# Editing a nanobody against the SgrR N-terminal HTH domain-containing protein

Target, the transcriptional regulator SgrR N-terminal HTH domain-containing protein of Vibrio breoganii (possibly one domain of it): MKPVKLVRFFARLEPYAVHEENAVLLDEVSELLYTTTCYARTLLSDMQKNGWLHWTPKTGRNQRSILKKLYSEADIRRQIAIDFISQKQFEEALEVLQDNQ

Starting binder, a nanobody: EVQLVESGGGTVQPGGSLRLSCEVSGTTFSIVAMGWDRQAPGKQRELVATIYRGDYTKYADSVKGRFAISRDKDKNTVYLEMNNLKPEDTAVYYCDVRRFGFATLKRYDSWGQGTQVTVSS

Backbone model:
Amino acid sequence: MKPVKLVRFFARLEPYAVHEENAVLLDEVSELLYTTTCYARTLLSDMQKNGWLHWTPKTGRNQRSILKKLYSEADIRRQIAIDFISQKQFEEALEVLQDNQ
Amino acid sequence: EVQLVESGGGTVQPGGSLRLSCEVSGTTFSIVAMGWDRQAPGKQRELVATIYRGDYTKYADSVKGRFAISRDKDKNTVYLEMNNLKPEDTAVYYCDVRRFGFATLKRYDSWGQGTQVTVSS
């Protein structure tokens, strides 16, 4: 997956990952991401592995989870661009900074 | 290339305190988490404490309430304050650093050489 595509998914979740009282169901996450619950779970796992957010999943289907962002969307886009610039991939850096979703 | 410099280990009596520190340098990748693992003789390495960006922290159950992890954002330095130390805390403590390449979506984990903590009467 391209980094900018994963950032677009993160941007949809960011408003709901600010306060600890913003507990969410996986079905609500899938709706916010316009995807299936299976793929929503994959995306949350990837974002947590990347260190972009912390996700405390609960066992059971009707259990709410807490999302805590560890980066803002703007910070993530800036870091992607810095990494592309360091590799002299200037077109890719510009693309991520100009991406409006 | 990445350098982890650990300090603060030593020998203390039960109930004593120690402060570990680890300074990280020599990396262009973003540091997304810093922490401490430990390994006692004959035991598997275990996670002790982790601090994430935004100062979110996690602890092993065996150290909750006794240990406190913190960091200095300006120096890429992580600290572990260990209070009310017990003989069971005797181990080699390793600084760990999790780095992330945002352009590649790859994670890079690194560990220090370790510092000995001994709790004995």

The site combined a helical surface of the target, including Pro3, Leu6, Asn50, Ile76, Gln79, Ile80, Asp83 and Phe84, with nearby loop and strand residues such as Trp52, His54, Leu70 and Tyr71. The binder's CDR3 lay against the helices and Trp52, while CDR2 covered His54, Leu70 and Tyr71. Residues are numbered sequentially along each chain, not by an antibody scheme.

All structures and binding effects here, however plausible, were computed rather than measured. Each variant was built from and compared with the reference, the best design up to that point.

## F100Y

Binder Phe100, in CDR3, rested against target Asn50 and Trp52. Taken alone, F100Y was predicted to bind less tightly than the reference. The variant could not be placed reliably, perhaps because the added hydroxyl lacked room or a partner.

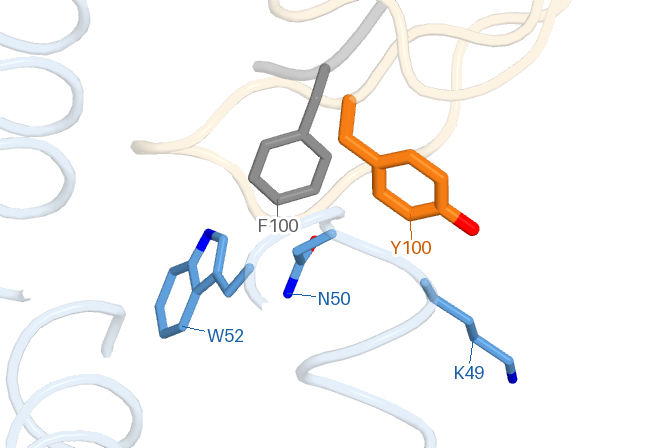
F100Y near target Lys49, Asn50 and Trp52, with the old side chain gray, the new one orange and target residues blue. Here and below, any dashes link polar atoms that lie close in one sampled model; only those that persist from model to model count as bonds in the text.

## F102L

Binder Phe102, also in CDR3, sat among target Trp52, Tyr71, Ile76, Gln79 and Ile80, its backbone hydrogen-bonded to Asp83. F102L likely made a looser binder. No dependable pose emerged. Leucine is hydrophobic too, but may have filled this pocket less well than a flat ring.

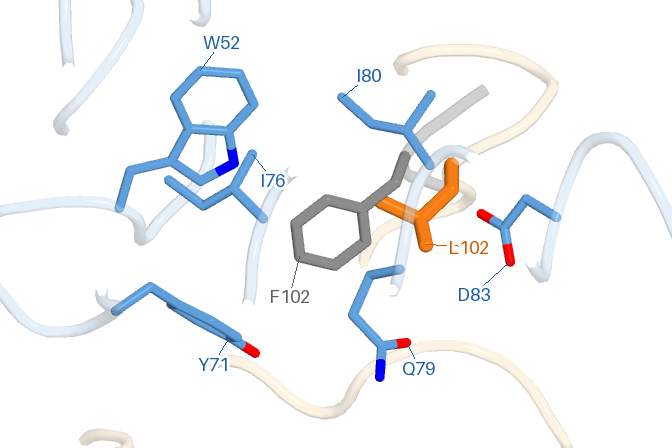
F102L laid onto the earlier pose, with target Trp52, Tyr71, Ile76, Gln79, Ile80 and Asp83.

## F102N

F102N put a small amide in the same pocket. It was computed to be unfavorable for binding. The pose was again uncertain, and a polar group would plausibly be a poor match for the target's aromatic and isoleucine side chains.

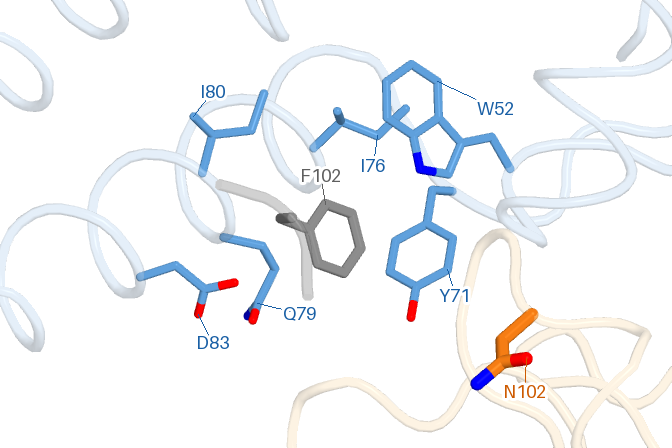
F102N laid onto the earlier pose, with target Trp52, Tyr71, Ile76, Gln79, Ile80 and Asp83.

## F102Y

F102Y kept the ring in that pocket and added a hydroxyl. This variant was expected to hold the target less tightly than the reference. Its placement was unreliable, possibly because the pocket could not accommodate a longer, polar tip.

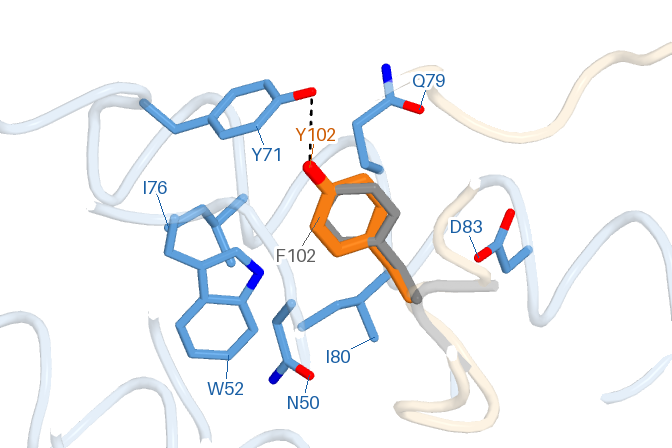
F102Y with target Asn50, Trp52, Tyr71, Ile76, Gln79, Ile80 and Asp83.

## R53E

Binder Arg53, in CDR2, lay against target Tyr71 and formed a salt bridge with Asp75, but was also near the positive Arg78. R53E was predicted to make a far tighter binder and became the reference.

Glu53 leaned on target Leu70 and Tyr71. Elsewhere, binder Phe102 added packing against target Asp83, and binder Arg107 met target Lys49 despite their like charges. Relief of the repulsion from Arg78, together with the adjusted fit, may have outweighed the lost salt bridge.

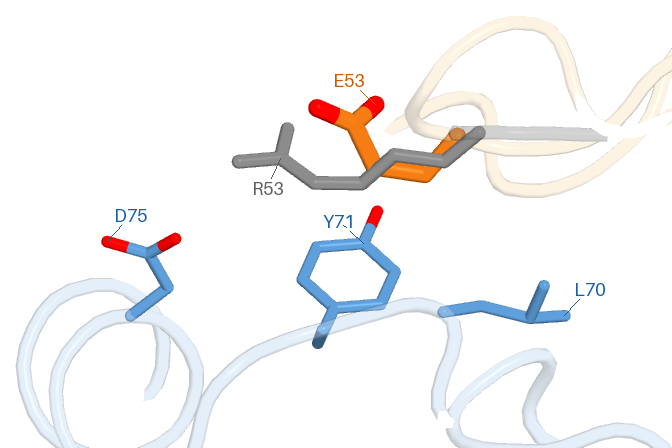
R53E with target Leu70, Tyr71 and Asp75.

## F100L

With Glu53 in place, F100L replaced the ring beside target Asn50 and Trp52 with a branched aliphatic side chain. In this background it was computed to be strongly unfavorable. No trustworthy pose was found, so contacts could not explain the loss.

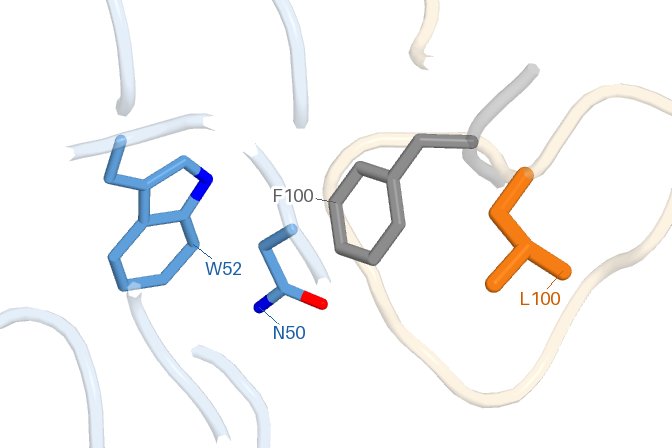
F100L with target Asn50 and Trp52.

## G54S

Binder Gly54, in CDR2, had no lasting contact with the target. Taken alone, G54S was predicted to bind far less tightly. The complex was poorly defined. Glycine allows backbone angles that other residues resist, so serine may have distorted the loop.

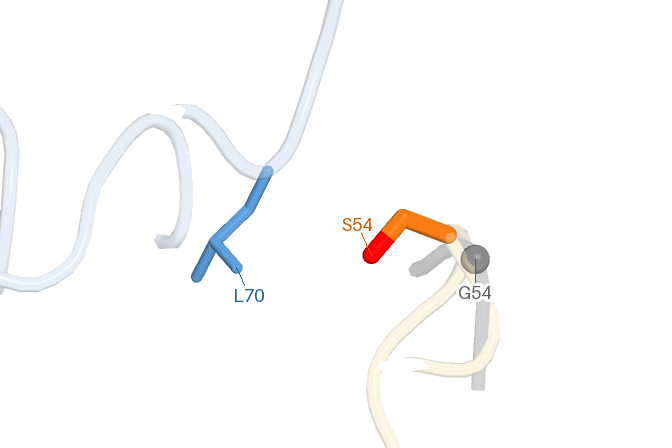
G54S with target Leu70.

## F102Y with Glu53 present

Binder Phe102 now lay against target Asp83 as well as its original pocket, and F102Y was tried in this setting. It likely made a much looser binder. Once more the pose was unresolved, consistent with a pocket that disfavored the hydroxyl.

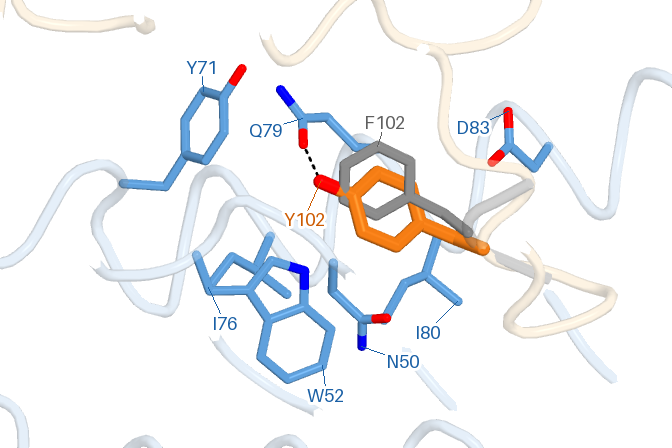
F102Y with target Asn50, Trp52, Tyr71, Ile76, Gln79, Ile80 and Asp83.

## A103W

Binder Ala103, in CDR3, touched target Asp83 and Phe84 and made a backbone hydrogen bond to Asp83. A103W was modelled as highly unfavorable. The variant had no convincing placement, and the indole was probably too bulky so close to the helix.

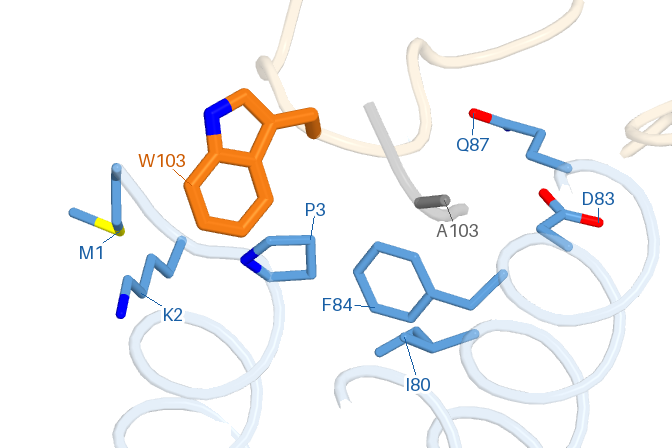
A103W laid onto the earlier pose, with target Met1, Lys2, Pro3, Ile80, Asp83, Phe84 and Gln87.

## Y56L

Binder Tyr56, in CDR2, spanned target His54, Lys68 and Leu70. The Y56L variant was expected to bind less tightly than the reference.

Leu56 kept His54 and Leu70 but not Lys68. Binder Val32 gained target Gly51, while binder Phe102 lost its packing against target Asp83. The shorter side chain apparently covered less of the strand surface.

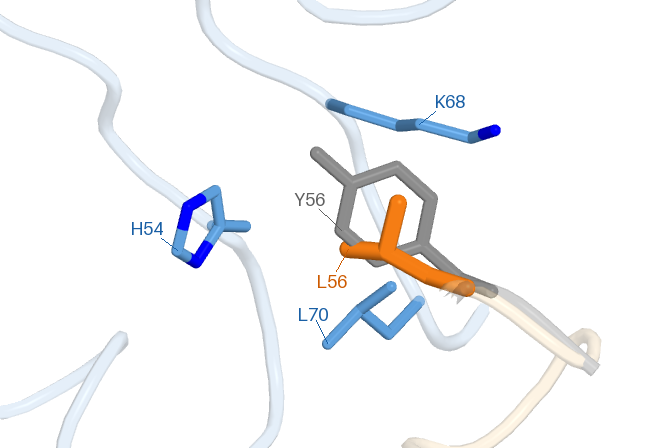
Y56L with target His54, Lys68 and Leu70.

## R98K

Binder Arg98, in CDR3, hydrogen-bonded to the backbone of target Lys49. R98K likely loosened binding greatly. No reliable pose remained. Lysine preserves the charge, so the reach and hydrogen-bonding geometry of arginine may have been what mattered.

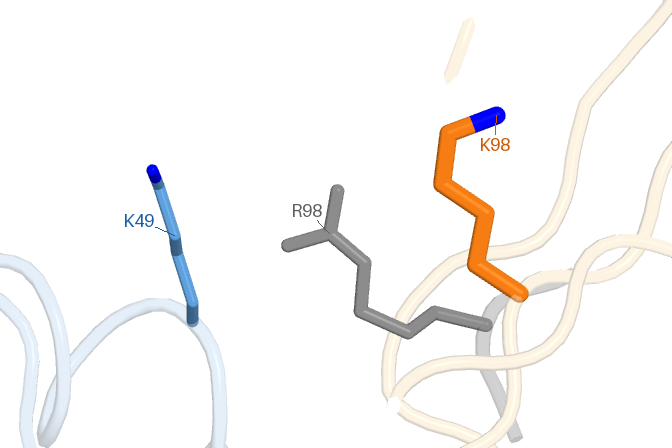
R98K with target Lys49.

## T104S

Binder Thr104, in CDR3, only grazed target Gln87. T104S was computed to be strongly unfavorable. The pose became uncertain, which so slight a contact does not explain, though threonine's branching may have helped shape the loop.

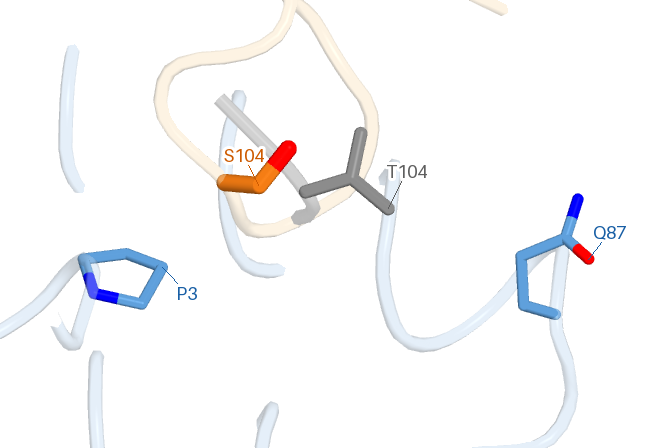
T104S with target Pro3 and Gln87.

## Y52A

Binder Tyr52, in CDR2, rested on target Leu70. Taken alone, Y52A was predicted to bind less tightly.

Ala52 made no persistent contact, and its neighbors rearranged. Binder Val32 traded target Tyr71 for Asn50, and binder Glu53 gained target Gly51. Binder Ser30 lost its hydrogen bond to target Gln79, and binder Tyr56 lost target Lys68. The ring therefore seemed to help seat both CDR1 and CDR2.

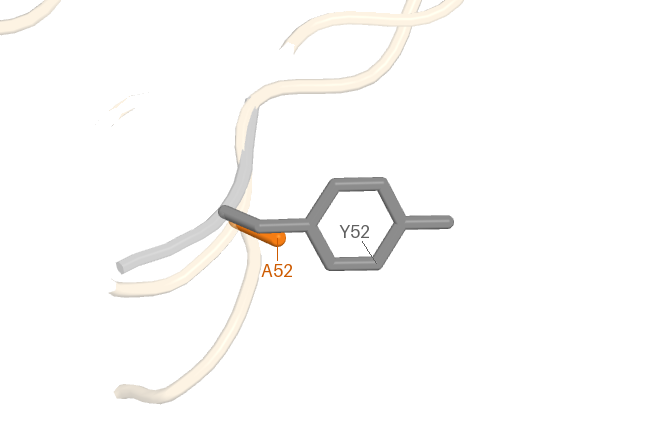
Y52A with the old binder laid onto the new pose and no target residue close enough to draw.

## G101N

Binder Gly101, in CDR3, just brushed target Asp83. G101N likely made a tighter binder, and it was carried forward with R53E.

Asn101 hydrogen-bonded to target Gln87, while binder Ala103 lost its backbone bond to target Asp83. The amide may have suited this polar edge of the helix, or it may have steadied the loop.

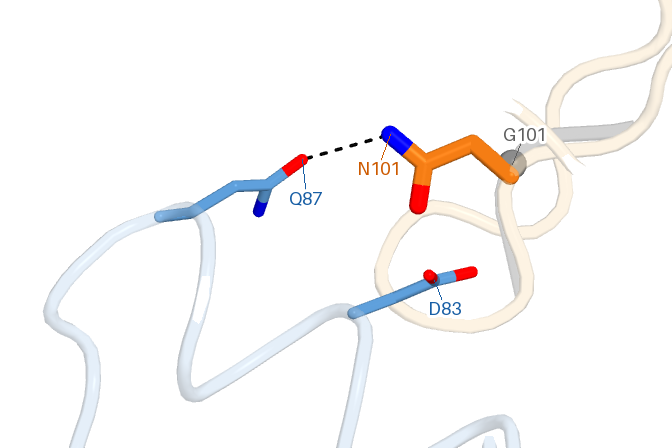
G101N with target Asp83 and Gln87.

## E53M

Binder Glu53 lay against target Leu70 and Tyr71. E53M was modelled as very unfavorable. The variant could not be positioned with any certainty. Methionine also avoids repulsion from target Arg78, so removing the positive charge was apparently not enough, and the carboxylate itself probably contributed.

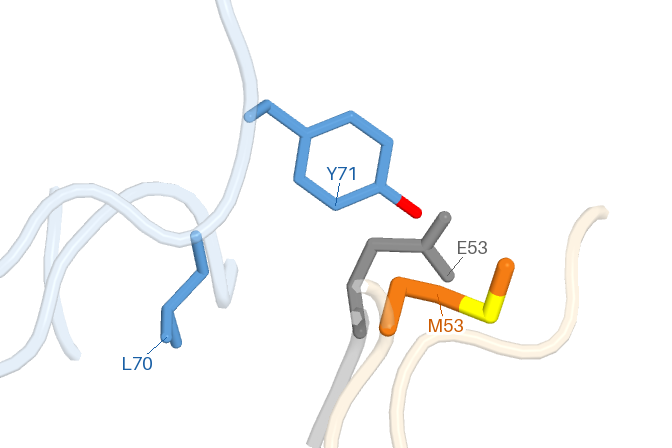
E53M with target Leu70 and Tyr71.

## F100L with Asn101 present

Binder Phe100 still rested against target Asn50 and Trp52 when F100L was tried next to Asn101. This variant was predicted to bind more tightly and became the reference.

Leu100 kept both contacts, and binder Val32 gained target Asn50. Only G101N distinguished this background from that of the earlier F100L variant, which suggests that the neighboring residue changed how leucine fitted. An edit's predicted effect can reverse with its context.

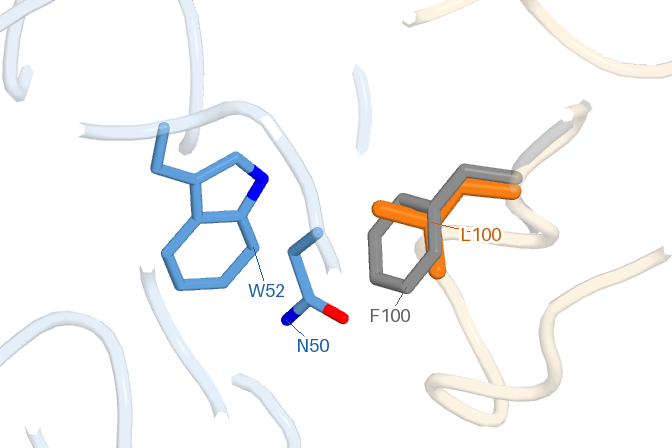
F100L with target Asn50 and Trp52.

## V32S

Binder Val32, in CDR1, now sat against target Asn50. V32S likely made a far looser binder. Ser32 only skimmed target Asn50 and Tyr71, suggesting that valine's nonpolar bulk had filled space that serine could not.

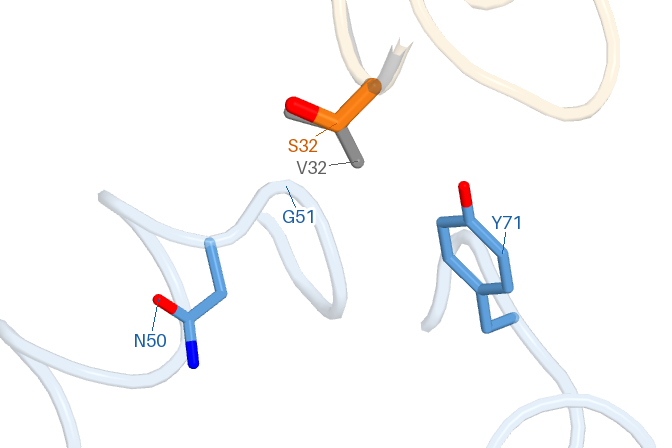
V32S with target Asn50, Gly51 and Tyr71.

## F102H

Binder Phe102 still contacted target Trp52, Tyr71, Ile76, Gln79, Ile80 and Asp83. F102H was computed to be strongly unfavorable.

His102 kept the backbone bond and added another hydrogen bond to Asp83, but lost Tyr71 and Ile76. The extra bond apparently could not repay the lost nonpolar packing.

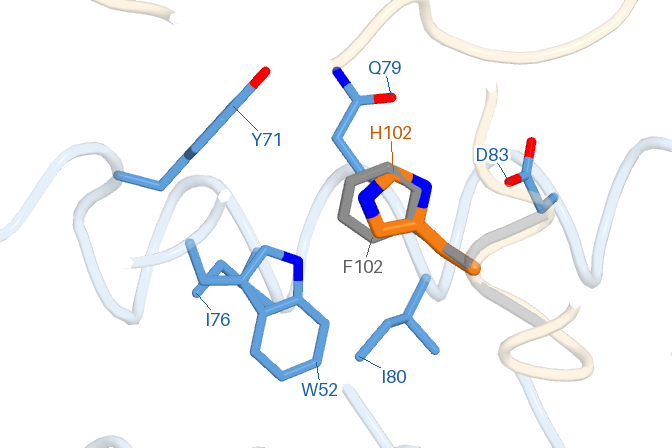
F102H with target Trp52, Tyr71, Ile76, Gln79, Ile80 and Asp83.

## The resulting design

The best design carried R53E/F100L/G101N: EVQLVESGGGTVQPGGSLRLSCEVSGTTFSIVAMGWDRQAPGKQRELVATIYEGDYTKYADSVKGRFAISRDKDKNTVYLEMNNLKPEDTAVYYCDVRRLNFATLKRYDSWGQGTQVTVSS

It was predicted to bind far more tightly than the starting nanobody, with a confidently modelled interface. Binder Arg107 hydrogen-bonded to target Asn50, while the bond from binder Asn101 to target Gln87 was no longer among the steady contacts.

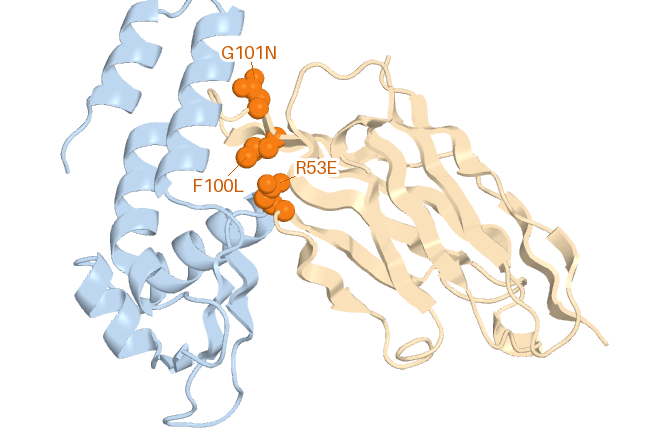
The final complex, with the target pale blue, the binder pale orange and side chains differing from the start as orange spheres.

## What this target wants

The predictions favored phenylalanine at binder position 102, in the target pocket lined by Trp52, Tyr71, Ile76 and Ile80. Aliphatic, polar and hydroxylated replacements all fared worse. Around it, they favored small Ala103 against the helix, Asn101, and Arg98 reaching the target backbone. Leu100 was preferred only with Asn101 beside it. Binder Leu105 covered target Pro3, Leu6 and Trp52 but was never varied.

In the binder's other loops, the predictions favored glutamate at 53, tyrosines at 52 and 56 over the target's Leu70 surface, and valine at 32. They disfavored trimming those tyrosines or the valine, adding great bulk at 103, and even the modest edits G54S, R98K and T104S.